# An antibody Fv against a bacterial hemerythrin-like protein

Target, a bacterial hemerythrin-like domain-containing protein: MPLITWGPQILVGIEIVDRQHKRLVDLINELHEAMQENRSAEVLGHTFRELVDYTHTHFRTEENLLQKHGYENYAQHRKEHYIFTDQIEIYRDRFEAGALSVTQLLMEYLRGWLVTHITSSDRAYVPTLRAAGIN

Starting Fv: VH: QVQLQQSGPELVKPGASVKISCKASGYTFTSYYMSWVKQRPGEGPEWIGRILVSDGITSSTGKFKDKATLTADKSSNTAYIHLSSLTSEDSAVYFCARSSLQMGLGYWGQGTTLTVSS VL: DIQMTQSPASLSASVGEAVTITCRLSENKNGYVAWYQQKQGKSPQLLVYRDDFLAEGVPSRFSGSGSGTQFSLKINSLQPEDFGTYYCQHHEFRRTTFGGGTKLEIK

Co-folded model of the target and the binder:
């Protein structure tokens, strides 16, 4: 059973955003599955790097959309992104130094943060994007 | 009020080693990276590397991997750079700076002048 | 590694003028450009981070902008205390490089 079940409960209703959220969910589930199967540190490290890299790409897409279309809480939304990316970069450093293993606690943190961010902070910007004709 | 207080100037001979300290106050030392920057007279800054203070994990450019060793002492809130096999090209001002991915180098030490002279 | 090409290398301007300093990255790396001011004999001071965030205490006449590979620092209504050398920096996690600098002289 995947750590995060993709479904309507986490859709925000903006096509490019939902597509990128799906990719993030898939990467988190892939990392979790690799951990559950006791895959090698090399496989876990590669998957974790892909997750970190895609997180930066996704946040940039959102930030560009929100800035371009004048989202009222753009600064606060970008701050949430910064706090999370600082945290996952620390985890990447630890992992690449051999000082971190992928644990259930880390996976729960990633799930909890992503689902909460999507269902609250990302949904809050949807009216602004729809008013600008972004679907 | 974030403060980074560096150790005083150093005059050393070629081939020697030196250790420069950077004592932090006014924030939670273990919550940030400490970066080190070299600046030769008349030149721009050159990033050496950084240390994740909580874990001691370091990252540096290839140019400095054999020259500089970064450490931190959590009990004294002090970061260190150890420079070895010194030559005249190592003569510069060395800065510590608190850093994170998102904010760059927000707070800087006053600098430590290193002079390598025969 | 990312190469940062900063221009102009030097410029002279009068108090009250607007100036723009540019920084071009050799490739698009999701931004993360910072700008620093350094006065002779002093540590650099952060002005702008993450492309366009103004650092605490920095006057609003400073602004950063840019995307892709092209980034700029603008100073509106130049003041006497703005003279010095300005550096851009790409501060992405694994690669941290500075531009060559722009010396700003006030007439």

The site was almost entirely helical and rich in charged side chains. On the heavy chain, Tyr33, Asp55, Ile57 and Leu101 met the target's stretch from Glu89 to Ala97. The light chain reached the target's His56 and Arg60 through CDR-L1, its Gln67, Arg78 and Tyr82 through CDR-L2, and its Glu89, Asp93 and Glu96 through CDR-L3.

All structures and binding effects described here were predicted by computation, and none was measured. Residues are numbered sequentially along each chain, with the binder's marked heavy or light. Each candidate was built on the current lead and compared with it.

## Light Asn30Pro

Light Asn30 lay against target Arg60 and formed a backbone hydrogen bond with it. Proline left the modelled interface essentially unchanged, and the starting design remained the lead.

Light Pro30 made no consistent target contact, while heavy Met103 settled against target Tyr82 and light Phe93 against target His56. The asparagine's contacts therefore seemed dispensable or easily offset.

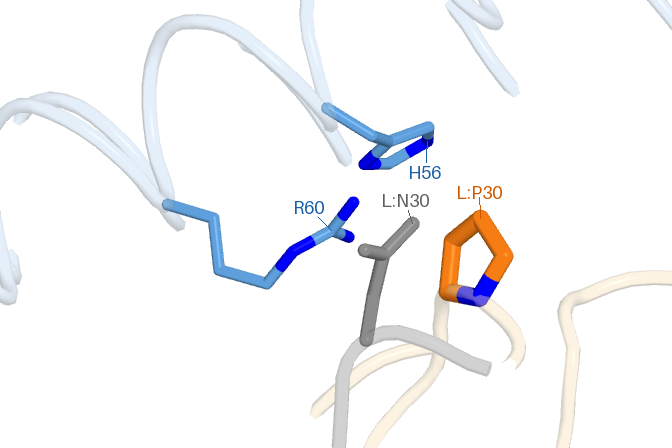
Light Asn30Pro near target His56 and Arg60, with the old side chain in gray, the new one in orange and target residues in blue. Throughout, dashed lines are the polar contacts of just the one model drawn; the description keeps to bonds found in a majority of the models.

## Heavy Asp55Asn and light Arg50Lys/Phe53Asn

Heavy Asp55 formed a salt bridge with target Arg94. Light Arg50 rested on target Tyr82, close to the like charge of target Arg60, and light Phe53 lay across target Arg78 and Tyr82. With all three replaced, the modelled interface deteriorated.

The candidate had no reliable predicted placement on the target. Removing a charge pair and an aromatic surface could both have hurt, but their effects could not be separated.

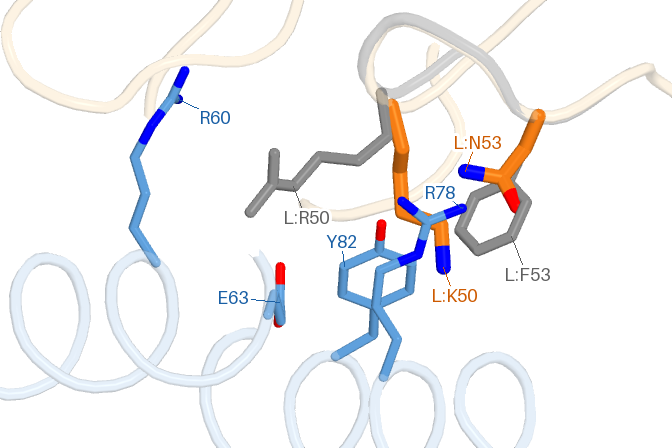
Light Arg50Lys/Phe53Asn laid onto the earlier design's pose, with target Arg60, Glu63, Arg78 and Tyr82.

## Heavy Asp55Ser

This candidate changed only the aspartate paired with target Arg94. That was enough to make the modelled interface deteriorate.

Its binding mode was uncertain. Serine can hydrogen-bond but is shorter and uncharged, which suggested that the carboxylate at heavy position 55 helped anchor CDR-H2.

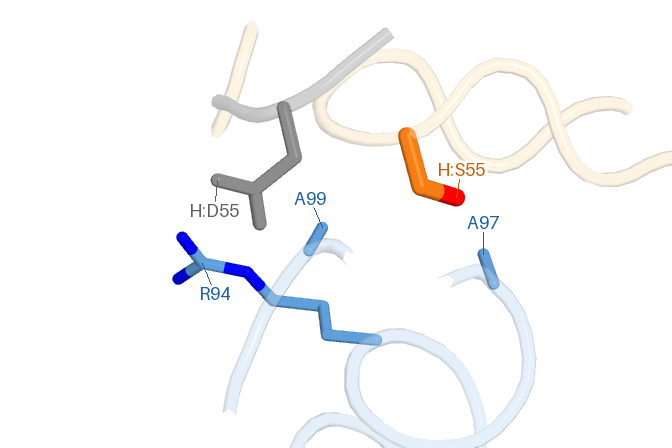
Heavy Asp55Ser with target Arg94, Ala97 and Ala99.

## Heavy Tyr33Arg and light Arg50Lys

Heavy Tyr33 leaned on target Ile90 and hydrogen-bonded to target Asp93, while light Arg50 touched target Tyr82. The modelled interface deteriorated when they became arginine and lysine.

No dependable pose emerged. Arginine might seem suited to the nearby acids, but it probably replaced a ring against isoleucine poorly. The lysine may also have contributed.

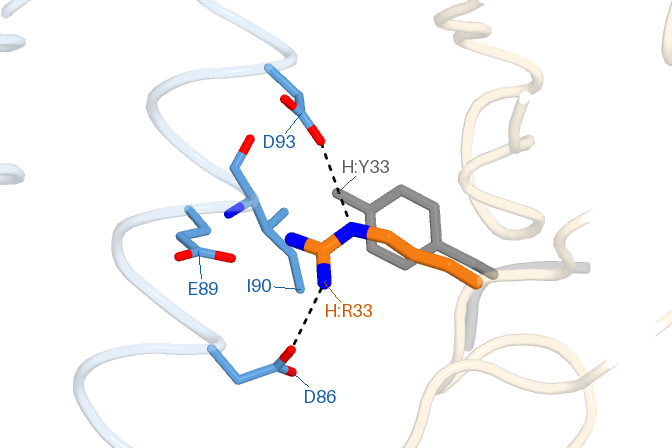
Heavy Tyr33Arg with target Asp86, Glu89, Ile90 and Asp93.

## Heavy Tyr33Trp/Asp55Gly

These mutations replaced the tyrosine touching target Ile90 and Asp93 and the aspartate bridging to target Arg94. Together they caused a deterioration of the modelled interface.

The new contacts could not be assigned with confidence. Tryptophan lacks tyrosine's hydroxyl, but losing heavy Asp55 had already proved costly alone, so this said little about the larger ring.

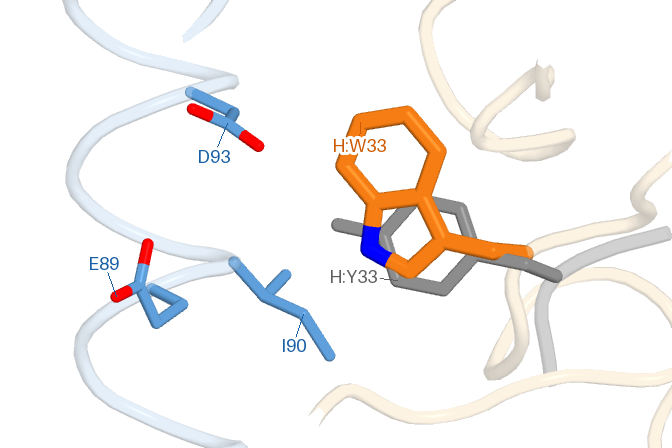
Heavy Tyr33Trp with target Glu89, Ile90 and Asp93.

## Heavy Asp55Val and light Asn30Ser/Phe53Tyr

In the current lead, heavy Asp55 paired with target Arg94, light Asn30 touched target Arg60, and light Phe53 covered target Arg78 and Tyr82. The combination made the modelled interface deteriorate.

The Fv found no well-defined position. Loss of the aspartate's charge was the simplest explanation, leaving the two milder light-chain mutations unjudged.

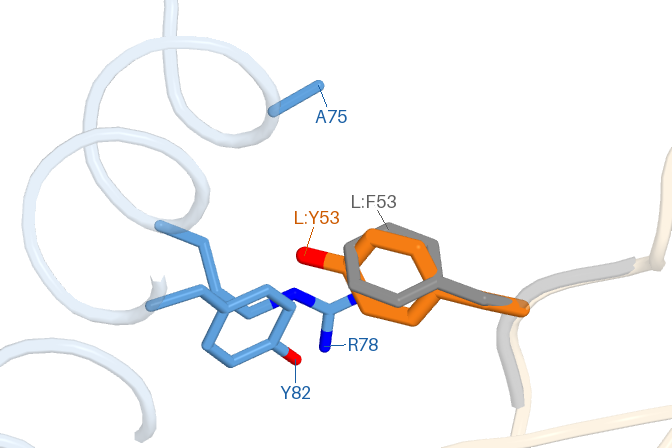
Light Phe53Tyr laid onto the earlier design's pose, with target Ala75, Arg78 and Tyr82.

## Light Asp52Ala/Arg94Tyr

Light Asp52 hydrogen-bonded to target Gln67 and formed a salt bridge with target Arg78. Light Arg94 paired with target Glu96, although it also sat near the positive charge of target Arg92. Here the modelled interface deteriorated, and the starting design stayed in place.

The predicted pose was unreliable. Giving up salt bridges in two separate loops probably outweighed any relief of repulsion.

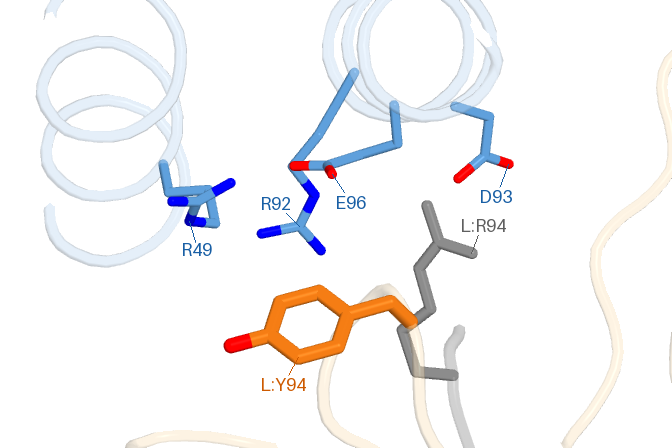
Light Arg94Tyr with target Arg49, Arg92, Asp93 and Glu96.

## Light Asn30Glu

The asparagine that contacted target Arg60 was exchanged for glutamate. The modelled interface improved, making this candidate the current lead.

Light Glu30 hydrogen-bonded to target Thr57, without the salt bridge to Arg60 that one might expect. Target Arg60 instead met the backbone of light Gly31 and the side chain of light Tyr32. Heavy Met103 gained contact with target Tyr82, and light Arg94 no longer crowded target Arg92. The proline candidate had shown those last two shifts without benefit, so the new CDR-L1 contacts were the likelier cause.

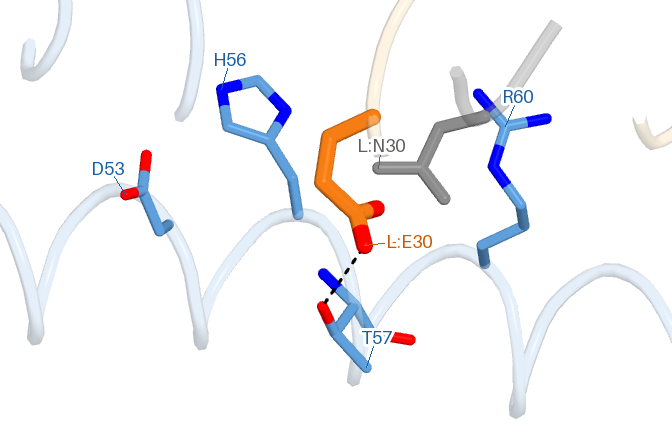
Light Asn30Glu with target Asp53, His56, Thr57 and Arg60.

## Heavy Leu52Trp and light Glu30Pro

Heavy Leu52 sat against target Ile90, and light Glu30 held the hydrogen bond to target Thr57. Replacing both led the modelled interface to deteriorate, so the Glu30 design was kept.

No trustworthy pose was obtained. Tryptophan may have been too bulky for the leucine's space, and proline could not supply the glutamate's hydrogen bond.

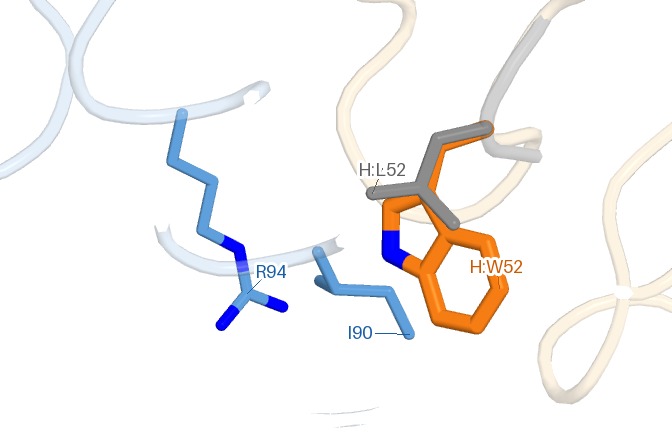
Heavy Leu52Trp laid onto the earlier design's pose, with target Ile90 and Arg94.

## Heavy Leu52Trp and light Asp51Glu/Phe93His

Besides the leucine on target Ile90, this candidate altered light Asp51, which formed a salt bridge with target Arg60, and light Phe93, which lay against target Glu89, Arg92 and Glu96. The modelled interface deteriorated sharply.

Its placement was too uncertain to show contacts. Heavy Trp52, shared with the previous candidate, was a reasonable suspect, although it had not been tested alone.

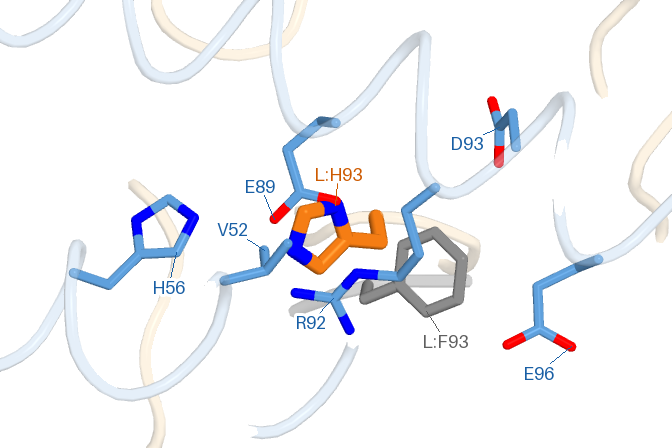
Light Phe93His laid onto the earlier design's pose, with target Val52, His56, Glu89, Arg92, Asp93 and Glu96.

## Heavy Gln102Ser and light Glu30Pro/Arg50Tyr

Heavy Gln102 touched target Tyr82 and Asp86, with a backbone hydrogen bond to the latter, and light Glu30 bonded to target Thr57. Light Arg50 now paired with target Glu63 and touched Tyr82, but lay near the like charge of target Arg78, with which it shared a backbone hydrogen bond. The modelled interface improved greatly, and all three mutations were carried forward.

Light Tyr50 kept the backbone bond, hydrogen-bonded to target Glu63 and nestled against target Glu63, Arg78 and Tyr82. Heavy Ser102 added a side-chain hydrogen bond to target Asp86, whereas light Pro30 only grazed target His56. Elsewhere, heavy Tyr33 and Arg50 engaged target Glu89, and heavy Ser54 bonded to target Arg94.

A neutral ring plausibly suited the mixed charges around light position 50, and the short serine appeared well placed for the target's aspartate. Neither could be credited individually.

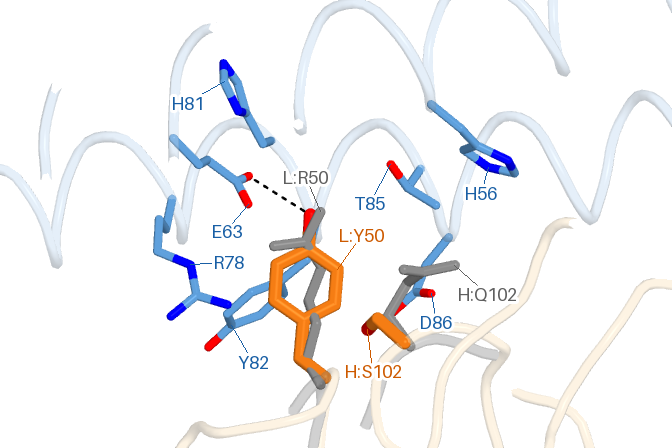
Light Arg50Tyr and heavy Gln102Ser with target His56, Glu63, Arg78, His81, Tyr82, Thr85 and Asp86.

## Light Tyr32Asp/Asp51Ser

Light Tyr32 spread across target His56, Arg60 and Thr85, and light Asp51 paired with target Arg60. A large deterioration of the modelled interface followed, and both mutations were dropped.

Light Asp32 took over the salt bridge, and light Ser51 had no lasting contact. Light Arg94 paired with target Glu96, but the newly gained heavy-chain contacts with target Glu89 and Arg94 disappeared. Moving the charge apparently could not compensate for the ring, which may have helped orient the whole Fv.

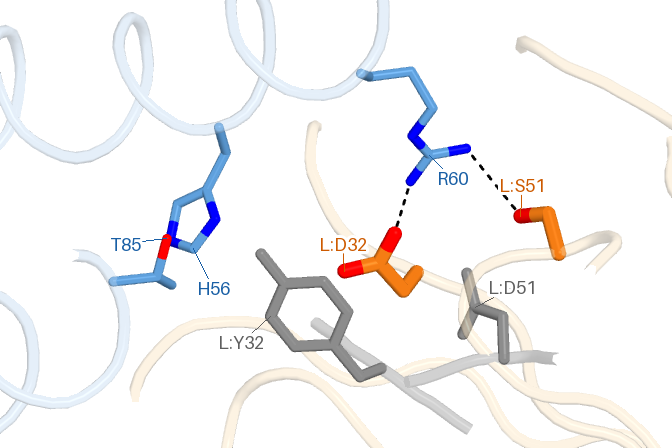
Light Tyr32Asp/Asp51Ser with target His56, Arg60 and Thr85.

## Light Tyr50Trp/Phe93His

Light Tyr50 sat among target Glu63, Arg78 and Tyr82, while light Phe93 rested on target Glu89, Arg92, Asp93 and Glu96. With this pair the modelled interface improved, and the candidate became the current lead.

Light Trp50 preserved the hydrogen bonds to target Glu63 and Arg78 and extended to target His81 and Thr85. Light His93 hydrogen-bonded to target Glu89 and Glu96, and light Arg94 formed a salt bridge with that same Glu96. Histidine probably suited this charged patch by adding polar atoms to a flat ring, though the tryptophan's broader coverage may have helped too.

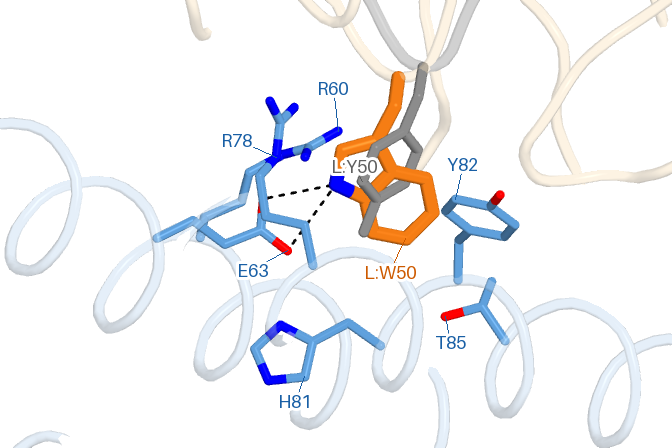
Light Tyr50Trp with target Arg60, Glu63, Arg78, His81, Tyr82 and Thr85.

## Heavy Met103Arg and light Trp50Tyr/Asp51Glu

Heavy Met103 had no persistent target contact in the current lead. Light Trp50 touched target Glu63, Arg78, His81, Tyr82 and Thr85, and light Asp51 paired with target Arg60. The modelled interface improved, and these mutations were retained.

Heavy Arg103 lay against target Tyr82 and formed a salt bridge with target Asp86. Light Tyr50 resumed its earlier contacts, and light Glu51 kept the bridge to target Arg60. Heavy Ser100, heavy Ser102 and light Tyr32 also gained contacts, with target Asp86, Tyr82 and His56 respectively.

Putting an idle position to use was the most plausible source of the gain, though the arginine was not isolated. Light Glu51 and His93 had now both appeared in leads, adding to the suspicion that heavy Trp52 had caused the earlier sharp decline.

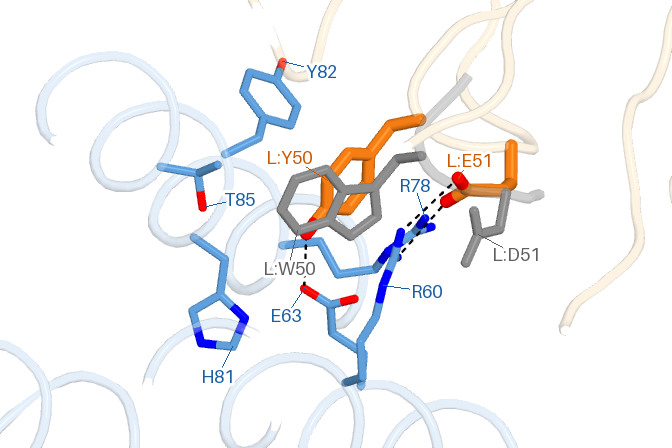
Light Trp50Tyr/Asp51Glu with target Arg60, Glu63, Arg78, His81, Tyr82 and Thr85.

## The resulting design and the target's preferences

That candidate was the best overall, with a confidently modelled interface far better than the starting one. It carried heavy Gln102Ser/Met103Arg and light Asn30Pro/Arg50Tyr/Asp51Glu/Phe93His.

Final Fv: VH: QVQLQQSGPELVKPGASVKISCKASGYTFTSYYMSWVKQRPGEGPEWIGRILVSDGITSSTGKFKDKATLTADKSSNTAYIHLSSLTSEDSAVYFCARSSLSRGLGYWGQGTTLTVSS VL: DIQMTQSPASLSASVGEAVTITCRLSENKPGYVAWYQQKQGKSPQLLVYYEDFLAEGVPSRFSGSGSGTQFSLKINSLQPEDFGTYYCQHHEHRRTTFGGGTKLEIK

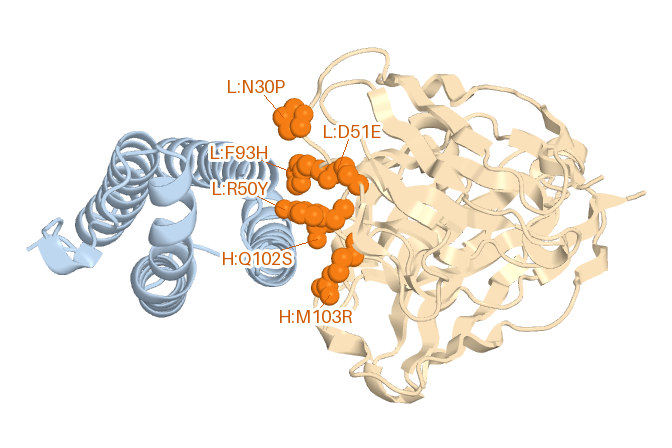
The final complex, with the target in pale blue, the binder in pale orange and side chains that differ from the start as orange spheres.

The predictions favored acids facing the target's arginines: heavy Asp55 at Arg94, light Asp51 or Glu51 at Arg60, and light Asp52 at Arg78. The evidence was strongest for heavy Asp55, the only one replaced alone. For the target's acids, they favored heavy Ser102 and Arg103 at Asp86, and heavy Arg50 with light His93 and Arg94 along Glu89, Asp93 and Glu96.

Between these polar contacts, the better models used rings: light Tyr32 over target Arg60 and Thr85, tyrosine or tryptophan at light position 50 beside target Glu63 and Tyr82, light Phe53 on target Arg78 and Tyr82, and heavy Tyr33 with Leu52 on target Ile90. Light position 30 was more flexible, since glutamate helped alone but the best design carried proline.

The predictions argued against neutralizing heavy Asp55. Less firmly, because the mutations came in groups, they also argued against enlarging heavy Leu52 to tryptophan, removing the light Asp52 and Arg94 salt bridges together, or trading an interface tyrosine for a charged side chain.